Editing a nanobody against a TusA family sulfurtransferase

We start with a nanobody of 124 residues that has no settled way of sitting on its target, a sulfurtransferase TusA family protein from Alkalihalobacterium. Both the structures and the effect of each sequence change are inferred by computation, not measured.

Here is the target: MMMLVQENVTIINAKGAFCPGPLVELMKKAKTANGGDVLELWTNEEGSLKDVPEWAKKFNHDYIGQEKEDGYYRIQVRINK

And here is the starting nanobody: QVQLQESGGGLVQAGGSLRLSCAASGRPSIIKFMGWFRQAPGKEREFVATVKWNGDLTVYADFVKGRFTLSRDNAKNMVYLQMNSLKPEDTAVYYCGASVSPLILIPSSKIDYWGQGTQVTVSS

Backbone model:
């Protein structure tokens, strides 16, 4: 199976981190990302469900969506630069 | 159920343009993302582009480099792939794919619905 997603989507594993840890990790990765890159944050911290879209809007990035897994959330944004 | 039908493939010289179309029917209201993949001879099916059905977000594979533009017409349940500056390496069968996930899913194994494909051949 070809997994092109792993080449075009960057995973940020912040499971176990407390606020503001997950958002901080996302912001760090966003600084080095190229325009058009998709970042996917993994977090148990429910505040991120609000904080990530708010951050994306503030910095003119695109909030893509979120999905709940067993015990954590996957949250995707597309970086604009 | 969603049915997808591609059209617009053909033979074109390098540097030329083609516009692919994909129509969704059945239950298109469940679609969250719709887009294009391609499969060249001897290769795996690879992601080209996808758009969120509300039209505010489009993602392209790196090799596109601004040469392709994905658009949609919600009234007709259509997506279009405008392909410009075509190269021989763009030769492939192009497949329309649709996903019901709120996330972008790029691996072909994660796509819920497929069309039958349309051949694009770019001659040098």
């Amino acid at each position: 199976m070809m997994m092109l997603v792993q080449e075009n989507v960057t995973i940020i594993n912040a499971k176990g981190a407390f606020c503001p840890g997950p958002l901080v990790e996302l912001m760090k990765k966003a600084k080095t990302a190229n325009g058009g890159d998709v970042l996917e944050l993994w977090t148990n911290e429910e505040g991120s469900l609000k904080d990530v879209p708010e951050w994306a809007k503030k910095f003119n990035h695109d909030y893509i969506g979120q999905e709940k897994e067993d015990g954590y959330y996957r949250i995707q944004v597309r970086i604009n630069k | 159920q969603v049915q997808l039908q591609e059209s617009g493939g053909g033979l074109v010289q390098a540097g030329g343009s083609l516009r692919l179309s994909c129509a969704a029917s059945g239950r298109p209201s469940i679609i969250k993302f719709m887009g294009w993949f391609r499969q060249a001879p001897g290769k795996e099916r690879e992601f080209v582009a996808t758009v969120k059905w509300n039209g505010d977000l489009t993602v392209y594979a790196d090799f596109v480099k601004g040469r392709f533009t994905l658009s949609r017409d919600n009234a007709k349940n259509m997506v279009y792939l405008q392909m410009n500056s075509l190269k021989p390496e763009d030769t492939a069968v192009y497949y329309c794919g649709a996903s019901v996930s709120p996330l972008i899913l790029i691996p072909s194994s994660k796509i819920d619905y497929w069309g039958q494909g349309t051949q694009v051949t770019v001659s040098s």

Residues are numbered sequentially along each chain, without an antibody scheme. Each variant is made from, and compared with, the best design so far, which we call the parent.

Our first variant changes binder Ile104, in the CDR3 loop, to Tyr, and binding is expected to decrease relative to the parent. A branched aliphatic side chain becomes a larger aromatic one, but neither design docks reliably, so no contact explains the loss.

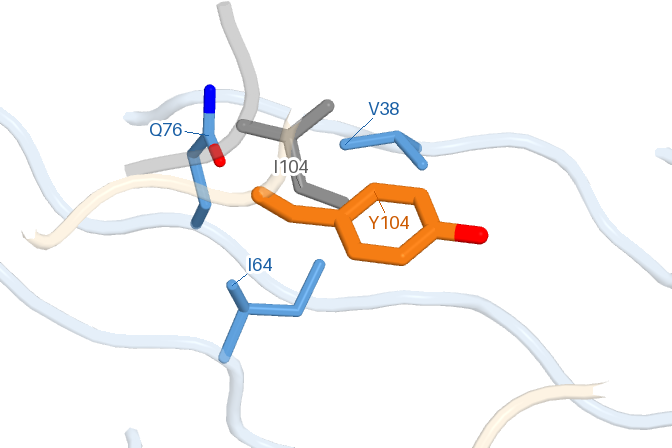
Binder Ile104 to Tyr near target Val38, Ile64 and Gln76, with the old side chain gray, the new one orange and the target's residues blue. The close-ups each come from a single predicted structure, whose polar contacts are dashed; the text follows the consensus of the predictions, so the two can differ.

Introduced into the same loop, Pro102 to Thr is predicted to impair binding. Threonine frees the backbone from proline's ring and adds a hydroxyl, but the binder's placement stays uncertain. We keep the proline.

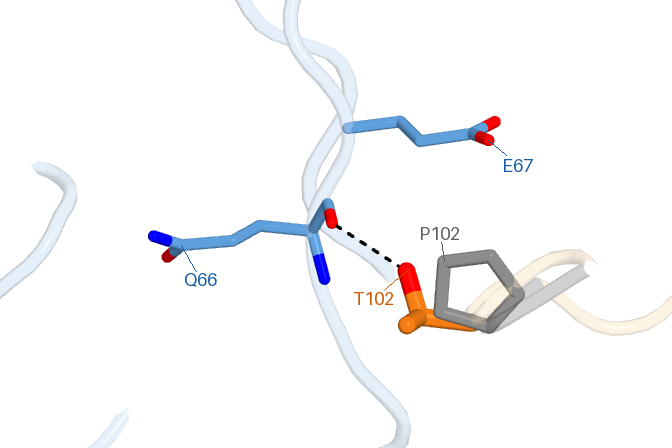
Binder Pro102 to Thr, beside target Gln66 and Glu67.

The prediction for binder Leu103 to Asn, one position along, is poorer binding. A hydrophobic side chain gives way to a polar amide, with no dependable contacts to compare on either side.

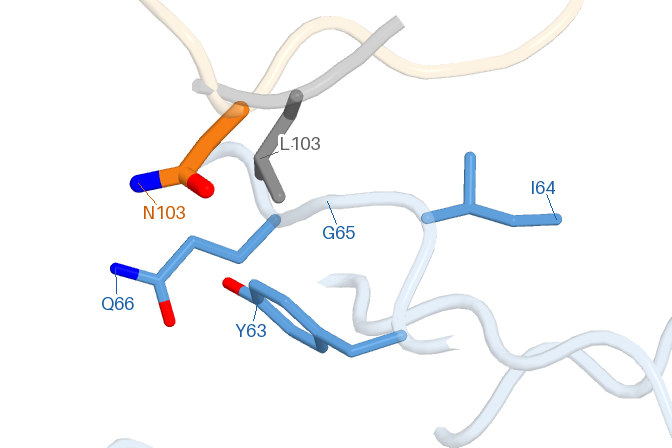
Binder Leu103 to Asn near target Tyr63 through Gln66, with the old binder laid onto the new pose.

With Ser101 to Thr, also in CDR3, the modelled complex holds less tightly than the parent's. The edit adds just a methyl group, and without a trustworthy pose we cannot say why that matters.

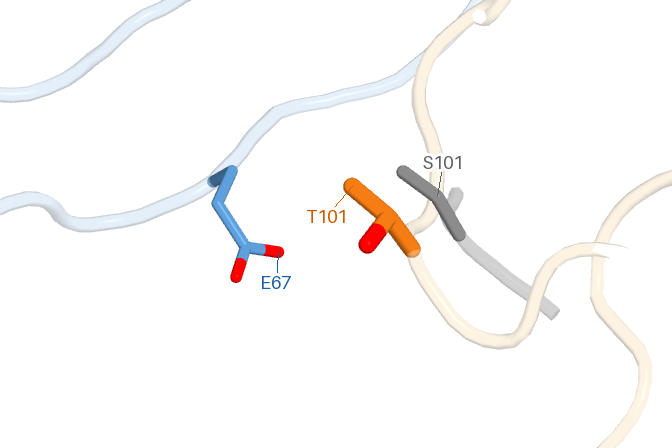
Binder Ser101 to Thr, with target Glu67.

The variant taking binder Leu103 to Pro is predicted to engage the target less strongly than the parent does. Proline constrains the backbone and removes leucine's reach, and the docking remains unresolved. Leucine stays.

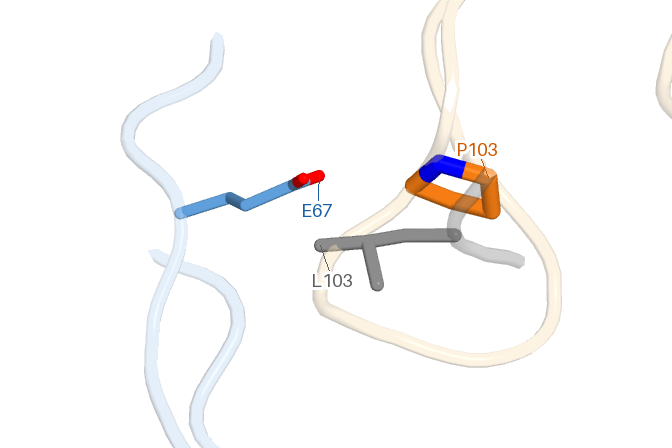
Binder Leu103 to Pro near target Glu67, with the old binder superimposed on the new pose.

When we change binder Pro102 to Val, binding is expected to stay about level. Valine is shaped like threonine but is nonpolar like proline, which may hint at a preference here, though we have no firm pose to check. The starting design remains the parent.

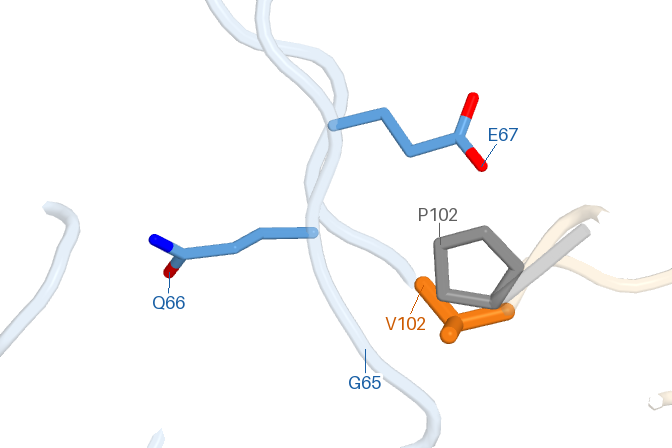
Binder Pro102 to Val, alongside target Gly65, Gln66 and Glu67.

Further along CDR3, Pro107 to Ala is predicted to improve binding. The nanobody now takes up a defined position, yet the alanine itself makes no consistent contact with the target. The effect is probably indirect: without the proline ring, the loop may be free to place its other residues well. This variant becomes the parent.

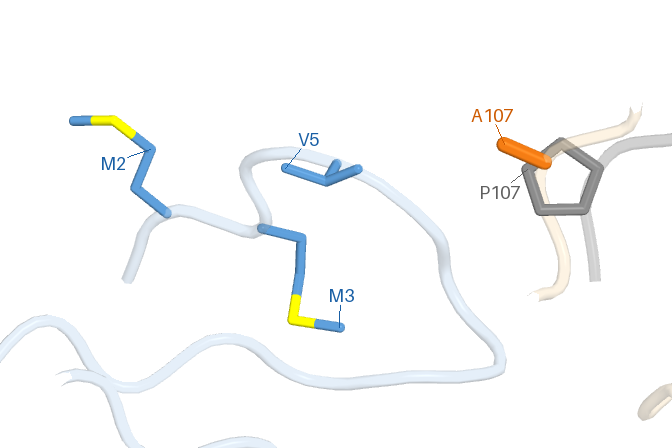
Binder Pro107 to Ala, with target Met2, Met3 and Val5.

For Lys52 to Phe, in the binder's CDR2, the computed result is much poorer binding. The lysine only grazes target Ile64, and with phenylalanine the defined pose disappears. An aromatic ring might seem a natural partner for isoleucine, but this spot may need a slender, flexible side chain with a polar tip.

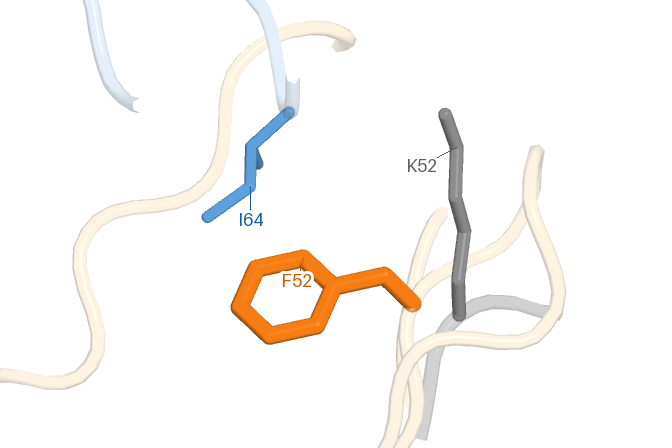
Binder Lys52 to Phe near target Ile64, with the variant laid onto the earlier design's pose.

Back in CDR3, the Ser99 to Lys variant is modelled as engaging the target far less strongly than the parent. The serine has no lasting target contact, yet lysine leaves the docking uncertain. The contacts don't explain this; perhaps a long, charged side chain disturbs the base of the loop.

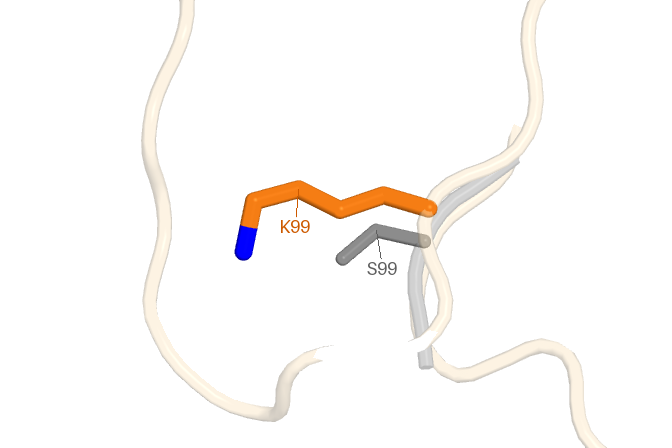
Binder Ser99 to Lys, with no target residue close enough to be drawn.

We return to binder Leu103 to Asn, now alongside Ala107, and binding is expected to fall sharply. This time we can see what leucine does: it rests against target Gly65, Gln66, Glu67, Arg74 and Gln76, all in strands. Most of these are polar, but their backbones and side-chain carbons offer a packing surface. With asparagine there is no reliable pose, plausibly because a small amide that prefers water covers that surface poorly.

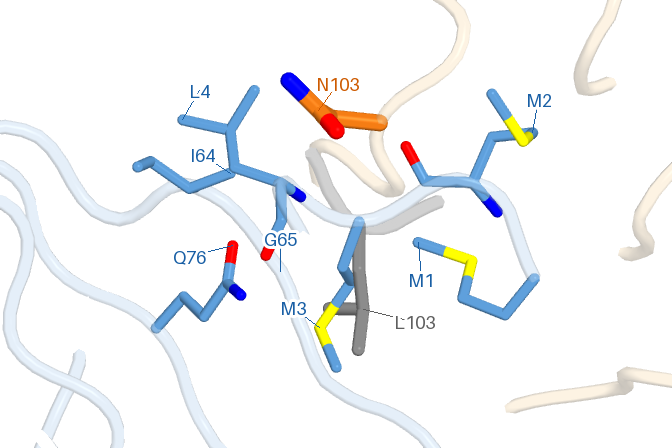
Binder Leu103 to Asn, with target Met1 through Leu4, Ile64, Gly65 and Gln76.

Placed in the binder's CDR2, Val59 to Arg is predicted to impair binding severely. Valine sits against target Val38, a simple hydrophobic pairing, whereas the arginine variant finds no settled position. A long, charged side chain probably cannot fit that close, nonpolar contact.

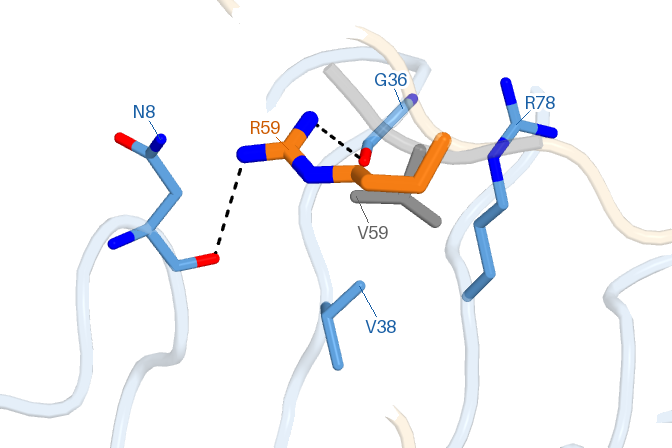
Binder Val59 to Arg, among target Asn8, Gly36, Val38 and Arg78.

The bottom line on binder Ser101 to Glu is much weaker predicted binding. Serine lightly brushes target Glu67, and with glutamate the pose is no longer dependable. Repulsion between two carboxylates is a reasonable guess, and since threonine also fared worse in the starting design, size may matter too.

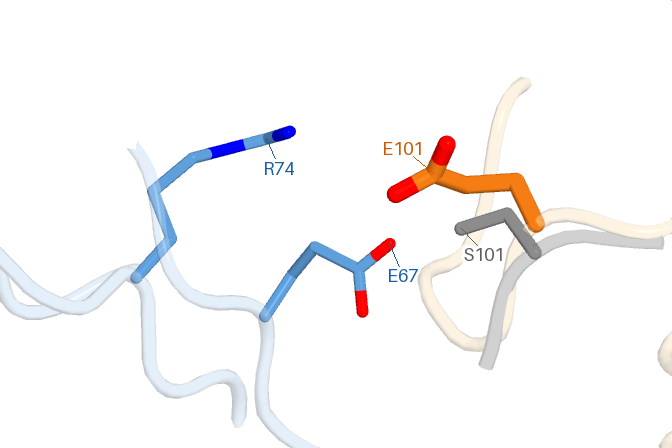
Binder Ser101 to Glu, near target Glu67 and Arg74.

With Ile106 to Val in CDR3, the complex is predicted to hold more tightly than the parent's. Isoleucine lies against target Gln6, Asn8 and Val9, while valine keeps only Val9. So touching more residues need not help. Trimming one carbon may let the binder settle more comfortably beside this target loop. We carry valine forward.

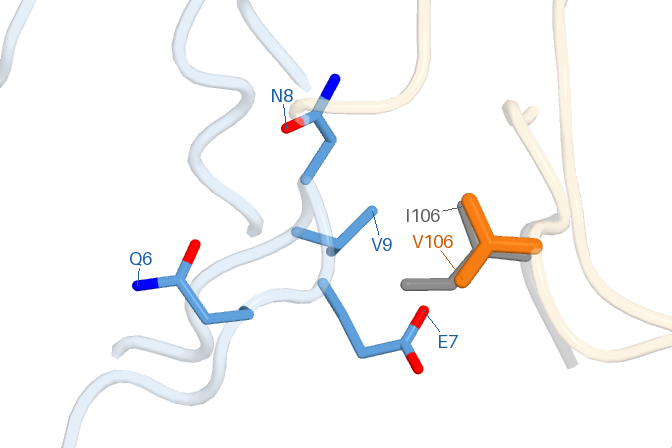
Binder Ile106 to Val, beside target Gln6, Glu7, Asn8 and Val9.

The variant taking binder Val106 to Ala is expected to engage the target less strongly than its parent. The packing against target Val9 goes, and no steady contact replaces it. Alanine appears too short to reach, so we stay with valine.

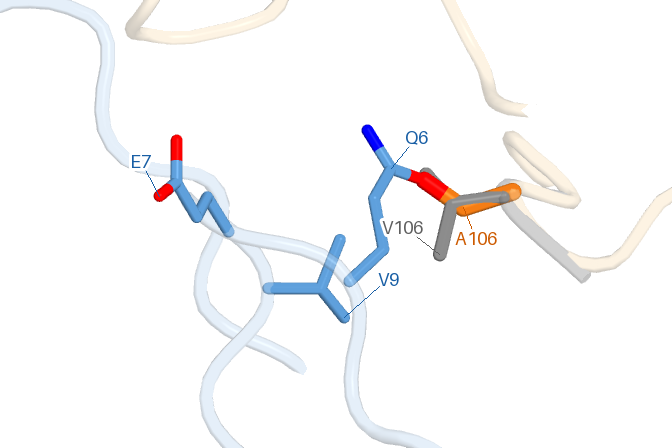
Binder Val106 to Ala, with target Gln6, Glu7 and Val9.

Once we change binder Val106 to Thr, binding is expected to increase. In place of packing on target Val9, the residue makes a hydrogen bond from its backbone to target Gln6 and another to the backbone of target Glu7. Threonine keeps valine's size and branching while swapping a methyl for a hydroxyl, which seems to suit a loop with backbone groups available for pairing. This is our new parent.

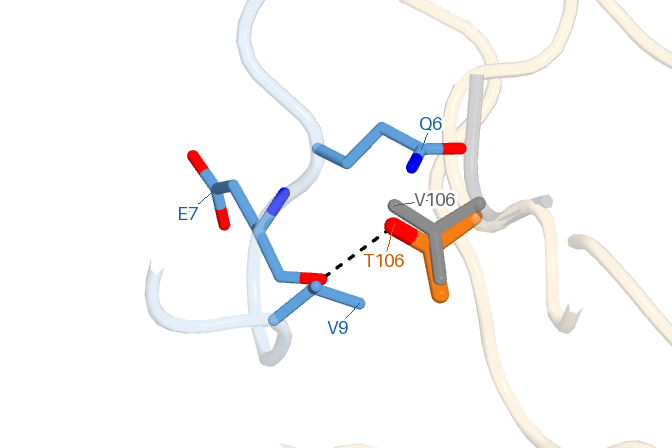
Binder Val106 to Thr, with target Gln6, Glu7 and Val9.

Next door in the binder, Leu105 to Met is predicted to weaken binding. Leucine skims target Gln6 and Arg74, and methionine adds only an equally faint touch on Glu67. These contacts hardly explain the loss, though methionine's extra flexibility may carry a cost. We keep leucine.

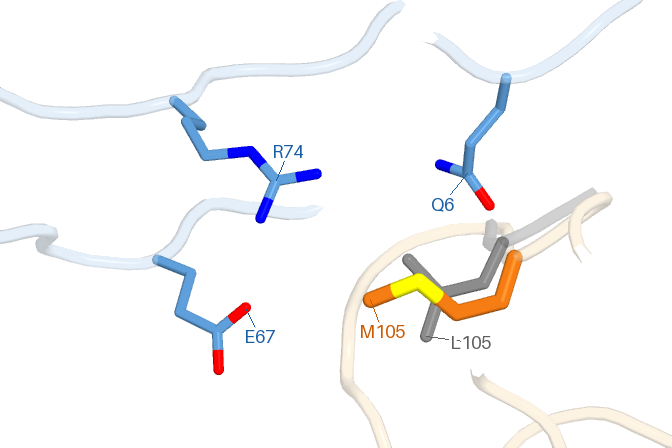
Binder Leu105 to Met, near target Gln6, Glu67 and Arg74.

For Leu57 to Ile, in CDR2, the prediction is improved binding. Leucine lies against target Asp62 and Ile64; isoleucine keeps both and also meets target Arg78. The two side chains are isomers, so the gain probably comes from shape, with a branch nearer the backbone fitting these strands better. Isoleucine joins the parent.

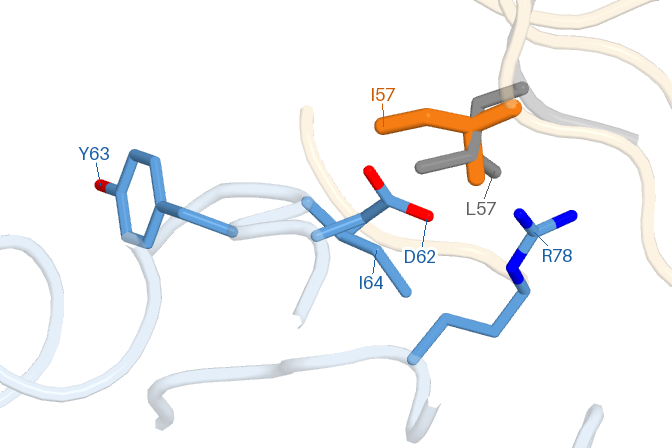
Binder Leu57 to Ile, with target Asp62, Tyr63, Ile64 and Arg78.

With binder Ala107 to Pro, restoring the starting residue, the modelled complex holds far less tightly. In this parent, alanine just grazes target Leu4 and Gln6. Proline presses against Gln6, and elsewhere a hydrogen bond between the binder's own framework Asp62 and target Asn8 is lost. Having seen this swap in both directions, we can infer that proline restricts the loop unfavorably. Alanine stays.

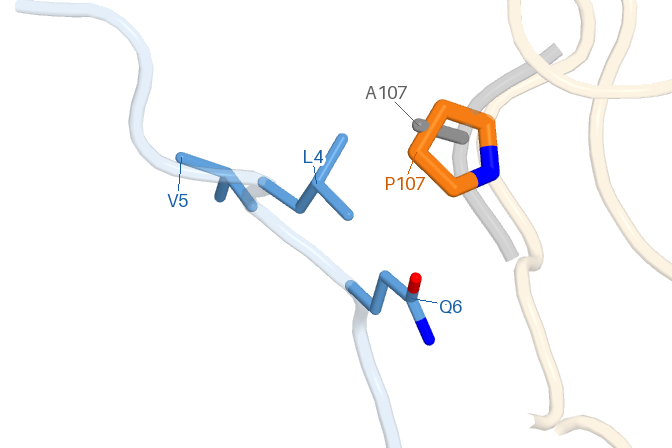
Binder Ala107 to Pro, beside target Leu4, Val5 and Gln6.

The Ser109 to Glu variant, in CDR3, is predicted to engage the target about as strongly as the parent. Serine has no regular partner on the target, while glutamate leans on target Leu4, and the bond from binder Asp62 to target Asn8 is lost again. Gain and loss may cancel, which also suggests that losing this bond does not alone explain proline's large effect. The parent is unchanged.

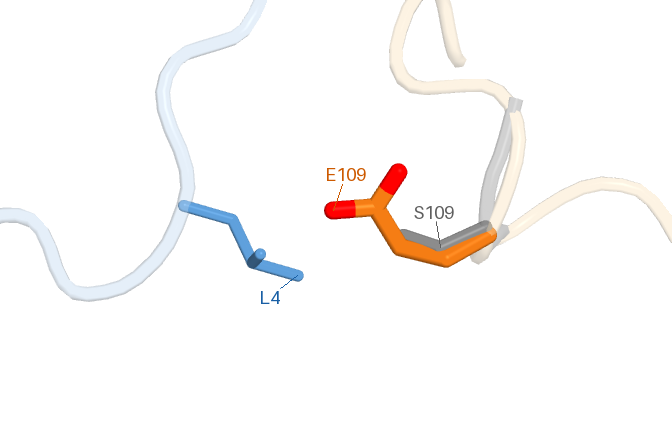
Binder Ser109 to Glu, with target Leu4.

The best design overall therefore carries Leu57 to Ile, Ile106 to Thr and Pro107 to Ala. It is predicted to bind far better than the start, with a confidently modelled interface.

Here is its sequence: QVQLQESGGGLVQAGGSLRLSCAASGRPSIIKFMGWFRQAPGKEREFVATVKWNGDITVYADFVKGRFTLSRDNAKNMVYLQMNSLKPEDTAVYYCGASVSPLILTASSKIDYWGQGTQVTVSS

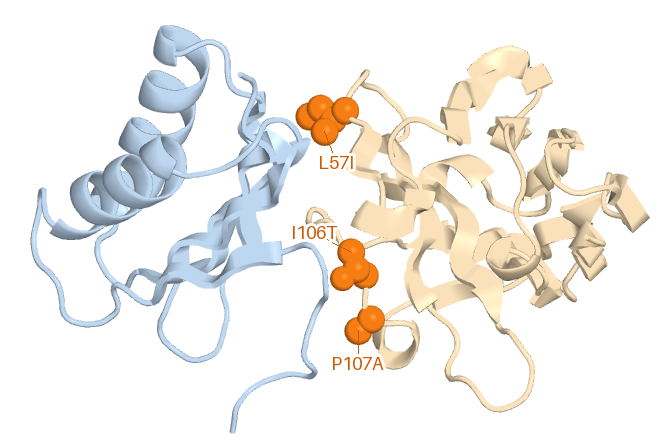
The whole final complex, with the target pale blue, the binder pale orange and the side chains that differ from the start as orange spheres.

So what does this target want from a binder? The predictions favor nonpolar packing across its strands, supported by hydrogen bonds. Target Ile64 is central: binder Phe33, Ile57 and Ile104 gather on it, and binder Lys52 bonds to its backbone. Binder Leu103 covers the neighboring strand surface, Pro102 rests on target Glu67, and compact, branched side chains at binder positions 57 and 59 meet target Arg78, with Val59 also against target Val38. The backbones of binder Thr58 and Ile104 bond to target Arg78 and Gln76, respectively.

At the target loop from Gln6 to Asn8, the predictions favor polar partners: a small, branched, hydroxyl-bearing threonine at binder position 106, accompanied by framework Asp62. They favor alanine over proline at binder position 107, apparently for the sake of loop shape. And they argue against giving the binder aromatic rings at 52 or 104, asparagine or proline at 103, methionine at 105, a side chain as short as alanine at 106, or longer, charged replacements for the small residues at 59, 99 and 101.